Side-chain changes in a minibinder against lumazine synthase

The target was bacterial 6,7-dimethyl-8-ribityllumazine synthase, with the sequence: MPTTIRGEIQGAGLRIGIVAARFNEVVTDRLLQGALKALAEVGVREEDIEVVRVPGAFEVPFAADLLAGRGRFDAIVCLGAIVRGETQHHEFIARAVFSALQQIQLTRHIPVALGILTTDNLEQALQRSRDDTGNKGYEAARVAIECAQLHRQLG

The starting binder was: MISKNITLEEYFEYVKKYKDENPELVLKSIKEEKSDVYAFFYKSEKSKSAPAAYVYDKKRKILMVARN

Structure prediction before any mutation:
């Protein structure tokens, strides 16, 4: 039987950076609450979490790269909402942001968990930021913890 | 918009005020869930997309007004 290596979702002793966009503040506040709830549930201490706020999703990679470059975090959680508007730019913004975040993860060798919503309307964004385990911020925080533990095992 | 220290009764008053100020919008129903209360304002009875939502967080006692 091959050896299987998995990161446990156990956050004690981990330091987590969060980059949270402000634009679509109702949605992004709910994503932040979801992420914080997940981190607390898995044992991350409040003093081991740093939250950086940026204007919108486009600025998230800039702050994530700064946090990742400091070498003090076990993972970065990125939160934001890109809701389809009257222009067609939302798709291009989302692709640019996601590509940059992946590049940061691979070049800095630190997990960068994606909790940025891309939705067609406000209802979908509010649905994915509800106070339950389907909250995208909650999910992203748990991904960050699992990957941080995996990194410790494989690093 | 996020407003703190709002009672559920005050939430309903804000919802009614917004409805009165925007009579062209349709408030189909107010949805009360375990943690939140939602009021979605639609452009028409048949619209599936809401330009505004009034959301109440019951635990934190905050009103959240979202617009698209």
């Amino acid at each position: 039987m091959p050896t299987t290596i998995r990161g446990e979702i156990q956050g004690a002793g981990l330091r987590i950076g969060i980059v949270a966009a402000r634009f679509n503040e109702v949605v992004t506040d709910r994503l932040l609450q979801g992420a914080l709830k997940a981190l607390a549930e898995v044992g991350v201490r409040e003093e081991d979490i740093e939250v950086v706020r940026v204007p919108g999703a486009f600025e998230v990679p800039f702050a994530a790269d700064l946090l990742a470059g400091r070498g003090r975090f076990d993972a970065i959680v990125c939160l934001g909402a890109i809701v389809r508007g009257e222009t067609q730019h939302h798709e291009f913004i989302a692709r640019a942001v996601f590509s940059a975040l992946q590049q940061i993860q691979l070049t800095r060798h630190i997990p960068v968990a994606l909790g940025i919503l891309t939705t067609d309307n406000l209802e979908q964004a509010l649905q994915r930021s509800r106070d339950d385990t389907g909250n995208k911020g909650y999910e992203a925080a748990r991904v960050a913890i699992e990957c941080a533990q995996l990194h410790r095992q494989l690093g | 918009m996020i407003s703190k220290n709002i009672t559920l009764e005050e939430y309903f008053e804000y919802v009614k005020k917004y409805k009165d100020e925007n009579p062209e919008l349709v408030l189909k129903s107010i949805k009360e869930e375990k943690s939140d209360v939602y009021a979605f304002f639609y452009k028409s009875e048949k619209s599936k997309s809401a330009p505004a939502a009034y959301v109440y967080d019951k635990k934190r006692k905050i009103l959240m007004v979202a617009r698209n």

None of these binders was made or assayed, and all structures and binding effects are computed predictions.

The first mutant combined I2->T, D36->Y and N68->Q. Binder I2 had rested against target D29, D36 had formed a salt bridge with target R30, and N68 had grazed target V83, R84 and L122. The predicted effect was negative. No reliable pose emerged to show why, and the starting design was kept.

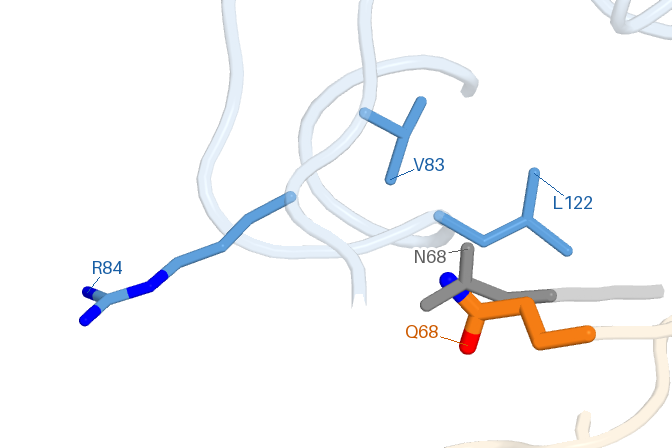
N68->Q beside target V83, R84 and L122, with the old side chain gray, the new one orange and target residues blue. Only one of the repeated predictions is pictured each time, with dashes for its possible hydrogen bonds; some don't hold up in repeat predictions, and the text doesn't count them.

The next mutant paired S35->N with P51->K. Binder S35 had lain against target D131, while P51 had no lasting contact. The modelled interaction got stronger, and both changes were carried forward. N35 only brushed target D131 and K51 found no partner, but binder A50 gained a backbone hydrogen bond to target E123, so the benefit may have been indirect.

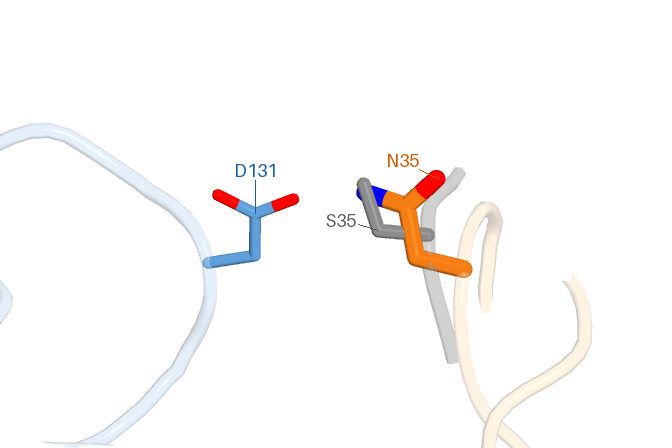
S35->N beside target D131.

D36->S, I62->Y and N68->Q followed. Binder D36 had paired with target R30, I62 had no steady partner, and N68 had hydrogen-bonded to the backbone of target R84. This mutant outperformed its parent in silico and became the best design so far. S36 gave up the salt bridge and Y62 stayed free, while Q68 settled against target L122. Binder N35 gained a hydrogen bond to target D131, and binder A50 and M64 packed against target E123 and D29, respectively. The salt bridge was apparently dispensable, and glutamine's longer reach may have helped.

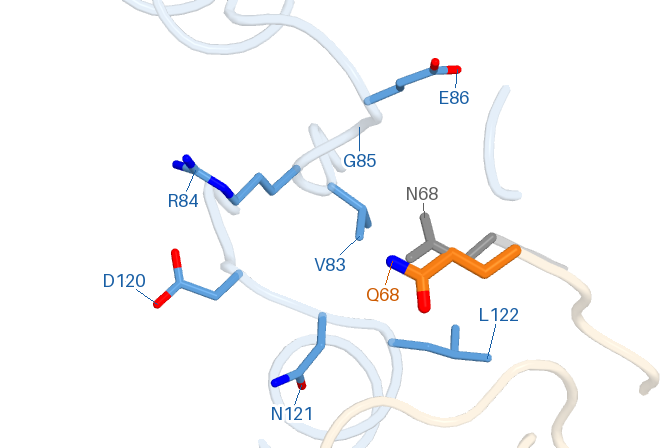
N68->Q among target V83, R84, G85, E86, D120, N121 and L122.

Another mutant carried S3->V, S29->K and S49->H. Of these binder serines, only S49 had reached the target, lightly, at N121 and E123. The predicted effect was neutral, and the changes were not kept. H49 lay against target N121 and hydrogen-bonded to it, showing that an added contact need not improve a prediction.

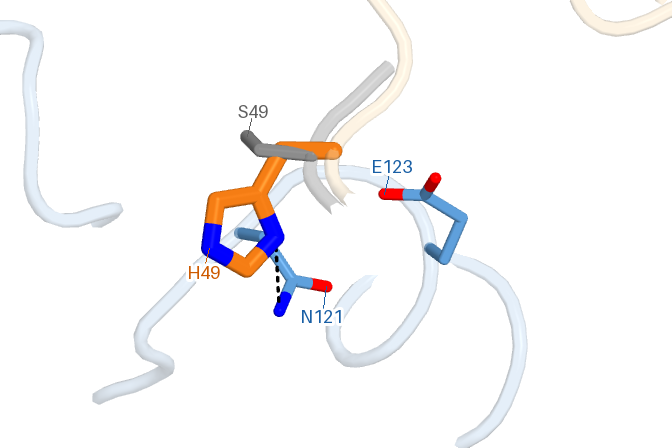
S49->H beside target N121 and E123.

S49->H was then combined with T7->S, at a binder loop position without target contacts. The modelled interaction was essentially unchanged, and the best design so far stood. H49 made the same hydrogen bond, whose value perhaps only offset the cost of removing water from the polar groups.

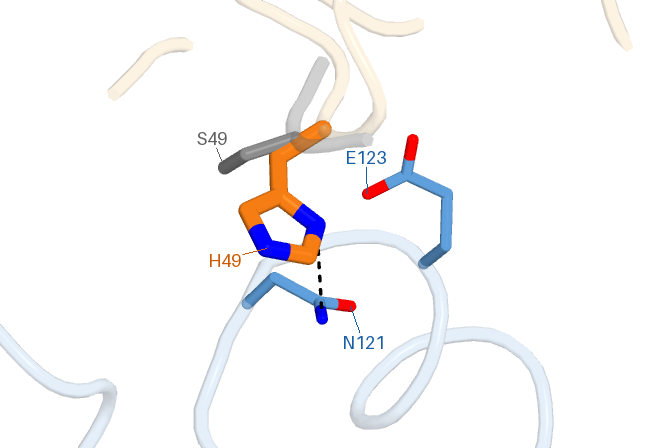
S49->H with target N121 and E123.

The next combination was I6->V, Y42->K and S49->H. Binder I6 had no steady contact, whereas Y42, on the third strand, had hydrogen-bonded to target E123. The calculation favored this mutant, and all three changes were retained. H49 rested on target N121, and neither V6 nor K42 engaged the target. Binder K28 gained a salt bridge to target E123, while binder A53 eased away from target L122. Since H49 had brought no gain before, exchanging a neutral partner of that glutamate for a charged one is a plausible reason, although no change was isolated.

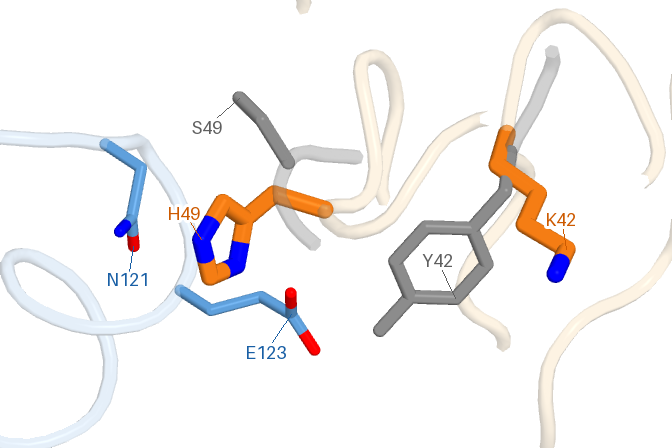
S49->H and Y42->K near target N121 and E123.

I2->F, R60->V and A66->E came next. Binder I2 had contacted target E25 and D29, R60 had formed a salt bridge with target D29 and leaned on Q33, and A66 had sat against target V26 and L122. The mutant was predicted to destabilize the complex greatly and gave no dependable pose. A carboxylate facing hydrophobic residues and the removal of a salt bridge were both likely costs.

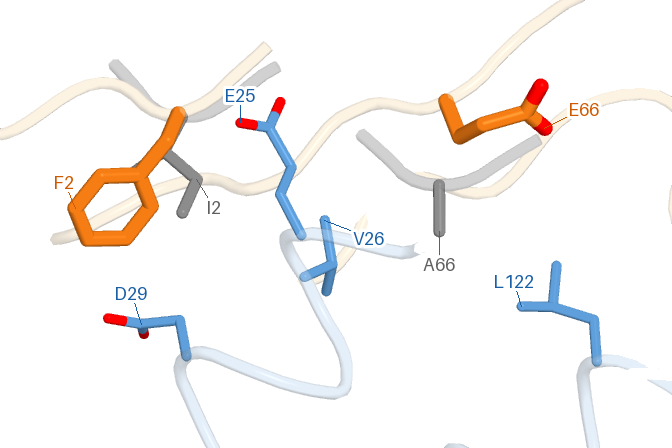
I2->F and A66->E, laid onto the earlier pose, with target E25, V26, D29 and L122.

Y38->R and F40->L altered the binder's third strand. Y38 had packed against and hydrogen-bonded to target R30, and F40 had covered target E123 and L126. The modelled interaction became much weaker. The binder could not be placed reliably, but arginine would probably repel target R30, and leucine offers less packing surface than a ring.

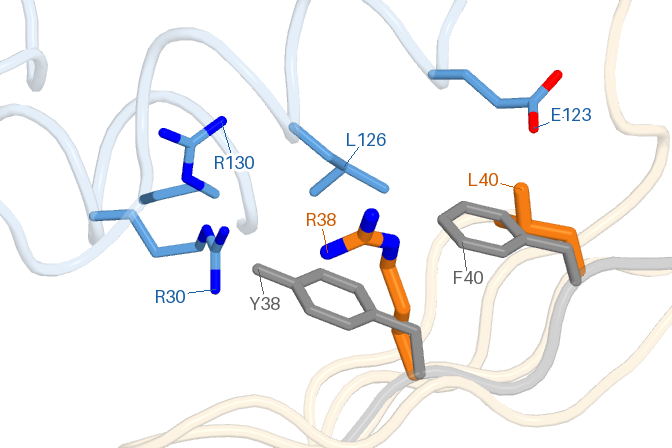
Y38->R and F40->L, laid onto the earlier pose, with target R30, E123, L126 and R130.

A50->L and A53->S replaced two binder alanines. A50 had nestled against target E123 with a backbone hydrogen bond, and A53 had skimmed target L122 and L126. The predicted effect was strongly negative, with no trustworthy pose. Leucine may have crowded the loop, while serine would put a hydroxyl beside nonpolar side chains.

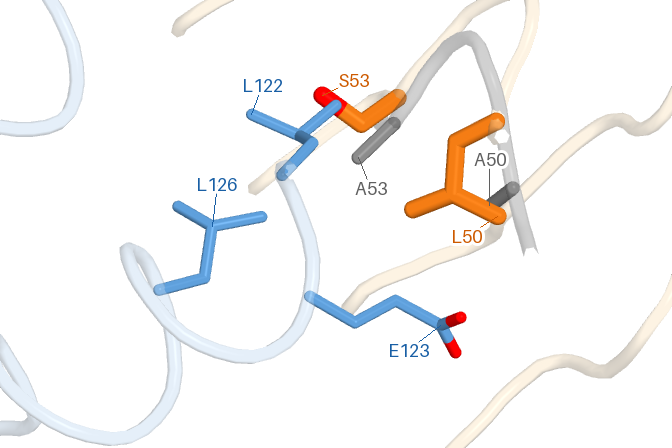
A50->L and A53->S, laid onto the earlier pose, with target L122, E123 and L126.

M1->Y, A53->M and V65->I were tried together. Binder M1 had made a backbone hydrogen bond to target E25, A53 had bordered target L122 and L126, and V65 had grazed target V26. The calculation heavily disfavored the mutant and left its placement uncertain. Every replacement was larger, suggesting crowding between the binder's strands and the target's helices.

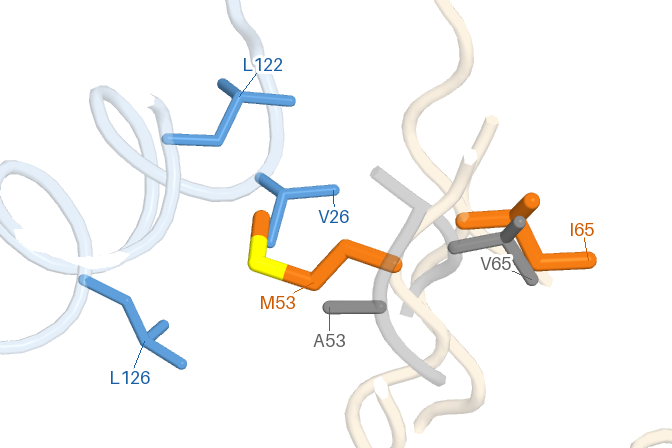
A53->M and V65->I near target V26, L122 and L126.

I2->R, A50->E and R60->K changed two binder partners of target D29 and the alanine against target E123. The mutant underperformed badly in silico. In a shifted pose, R2 paired with target D29, K60 lost contact, and binder N35 left target D131. E50 packed against target N121 and L122 and bonded to the latter's backbone, but lay close to target E123. That repulsion and the lost contacts probably outweighed the gains.

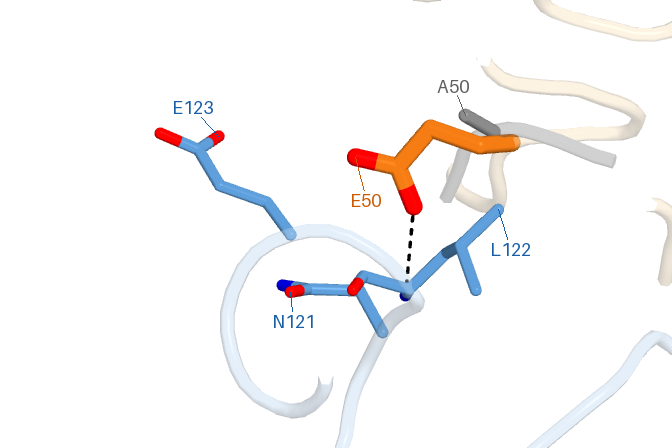
A50->E near target N121, L122 and E123, with the old binder laid onto the new pose.

M1->V, A50->K and Q68->N followed. Binder M1 and A50 had bonded to target E25 and E123, and Q68 by now packed against target V83 and L122 and hydrogen-bonded to the target backbone at R84 and L122. The changes were predicted to destabilize the complex markedly. V1 kept its backbone bond, but N68 retained only part of glutamine's network. Binder K50 and K31 paired with target E123 in place of binder K28, while binder I2 lost its packing on target D29. The new salt bridges seemingly could not compensate for a disturbed fit.

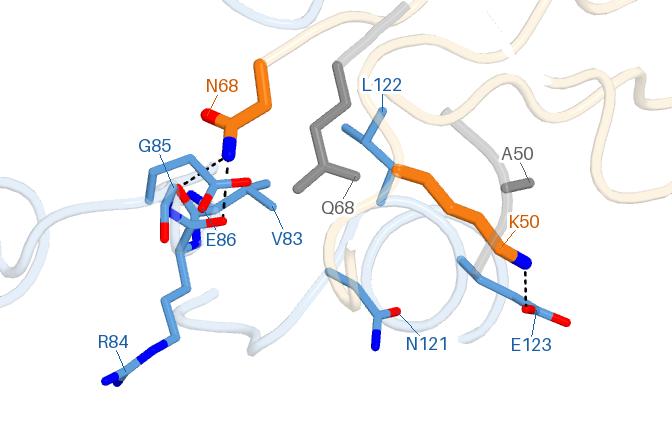
Q68->N and A50->K among target V83, R84, G85, E86, N121, L122 and E123.

Another mutant joined M1->Y and Q68->N to A52->L, where the binder's alanine had just reached target L122. The modelled interaction weakened sharply. All three new residues made only glancing contacts, and binder I2 and R60 both let go of target D29. Asparagine was perhaps too short to hold its end of the interface.

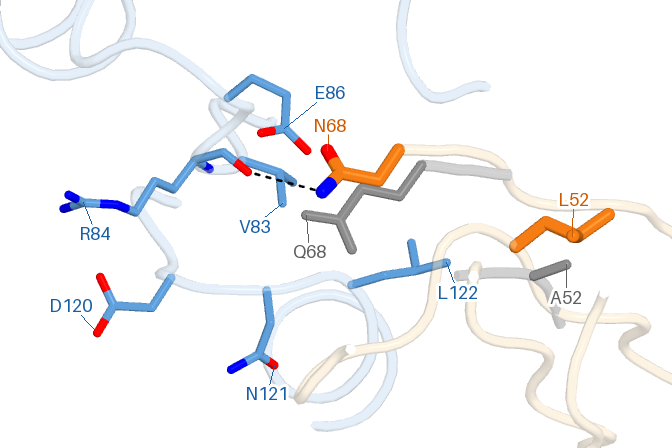
Q68->N and A52->L among target V83, R84, E86, D120, N121 and L122.

R60->L, M64->L and Q68->M replaced the binder's polar links to target D29 and R84, along with a methionine spanning target V26, D29 and R30. The calculation strongly disfavored them, and no convincing pose was found. Nonpolar side chains presumably could not replace the salt bridge and hydrogen bonds, and branched leucine may have fitted less well than flexible methionine.

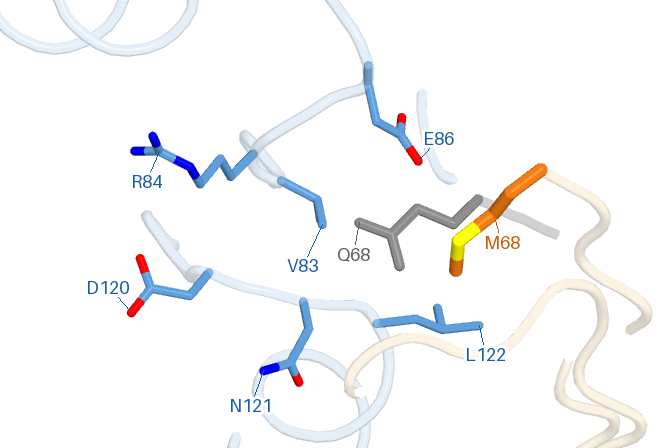
Q68->M, laid onto the earlier pose, with target V83, R84, E86, D120, N121 and L122.

Next were A50->S, K51->Y and R67->S. Binder A50 had adjoined target E123, K51 had brushed target L122, and R67 had brushed target E86 and L122. The predicted effect was negative. S50 kept alanine's contacts and added a hydrogen bond to target E123, and Y51 remained peripheral. However, S67 lost contact and neighboring Q68 lost its bond to target R84, which may explain the decline.

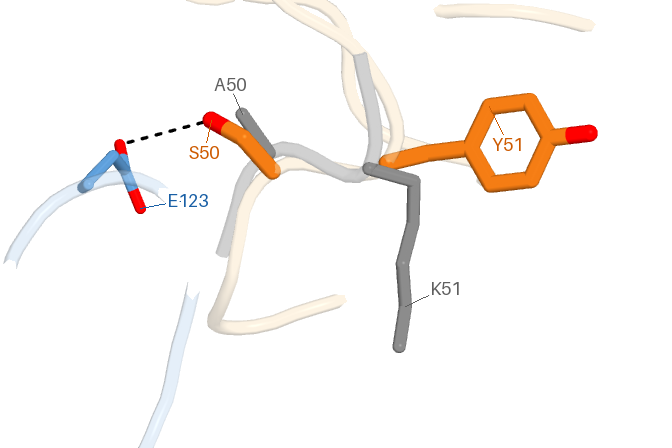
A50->S and K51->Y beside target E123.

A53->Q, A66->P and Q68->F changed three binder residues around target L122. The mutant underperformed by a wide margin in silico and had no reliable pose. Proline may have distorted the fifth strand, glutamine may have lacked room, and phenylalanine could not supply an amide's hydrogen bonds.

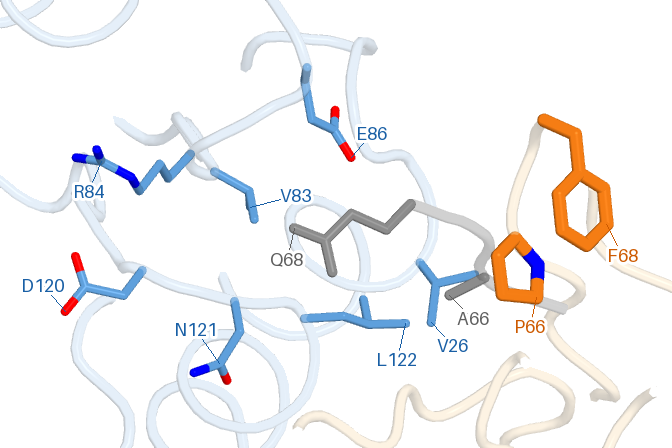
Q68->F and A66->P, laid onto the earlier pose, with target residues including V26, V83, R84 and L122.

A53->S, R67->Q and Q68->I altered two light contacts with target L122 and the binder glutamine bonded to its backbone. The modelled interaction was far weaker. S53 and Q67 merely grazed target L122 and G85, respectively, I68 made no steady contact, and binder K59 lost its salt bridge to target D131. Losing the amide at position 68 was a likely contributor.

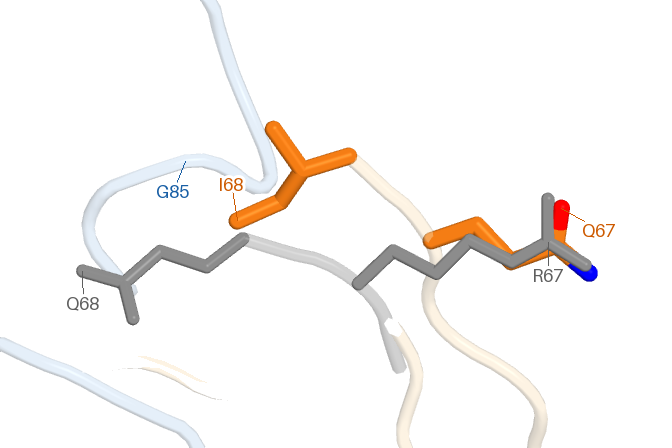
Q68->I and R67->Q near target G85, with the old binder laid onto the new pose.

M1->K, Y38->E and Q68->N changed the binder's hydrogen-bonding partners for target E25, R30 and R84, respectively. The predicted effect was large and negative. K1 preserved the backbone bond, and E38 formed salt bridges with target R30 and R130, but N68 scarcely reached target V83 and R84. Charge pairing apparently did not make up for the missing ring and shortened amide.

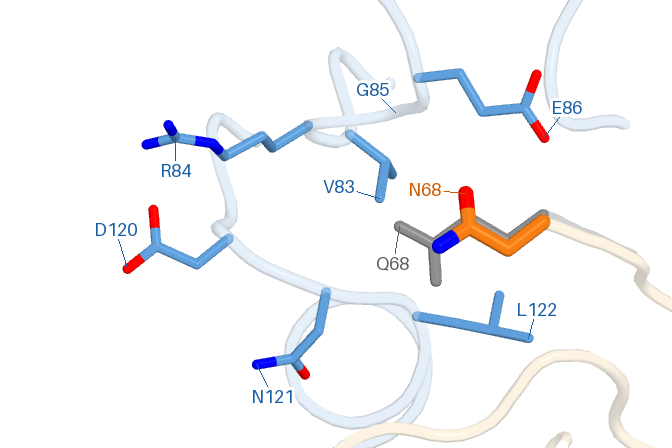
Q68->N among target V83, R84, G85, E86, D120, N121 and L122.

The best design overall was the sixth mutant, which far outperformed the start in silico and carried I6->V, S35->N, D36->S, Y42->K, S49->H, P51->K, I62->Y and N68->Q. Its sequence was: MISKNVTLEEYFEYVKKYKDENPELVLKSIKEEKNSVYAFFKKSEKSKHAKAAYVYDKKRKYLMVARQ

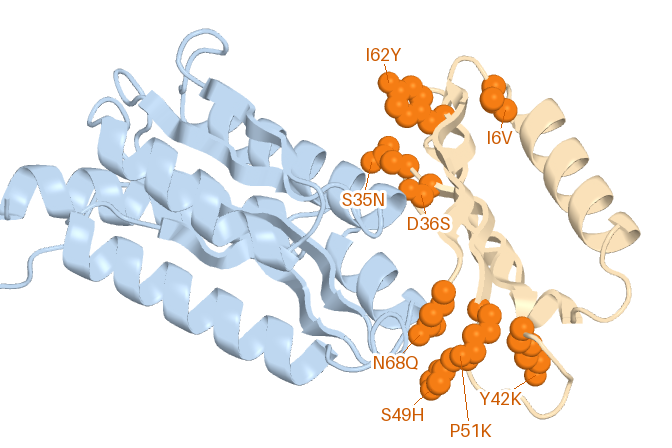
The final complex, with the target pale blue, the binder pale orange and side chains that differ from the start as orange spheres.

Against this target, the predictions favored a close-fitting sheet: aromatic Y38 against target R30, F40 and V55 against target L126, flexible M64 over target V26, and small A66 against target V26 and L122. Around it, they favored complementary charges, with binder K28, E33, K59 and R60 meeting target E123, R130, D131 and D29, respectively. At the edges, binder M1 and I2 held target E25 and D29, N35 bonded to target D131, small A50 sat against target E123, and Q68 offered an amide long enough to reach the target backbone.

The calculation disfavored mutants that enlarged the binder's alanines at 50, 52, 53 or 66, removed the rings at 38 and 40, replaced R60, or made Q68 shorter or nonpolar, even when new salt bridges appeared. Because changes always came in groups, these preferences remain inferences about individual positions.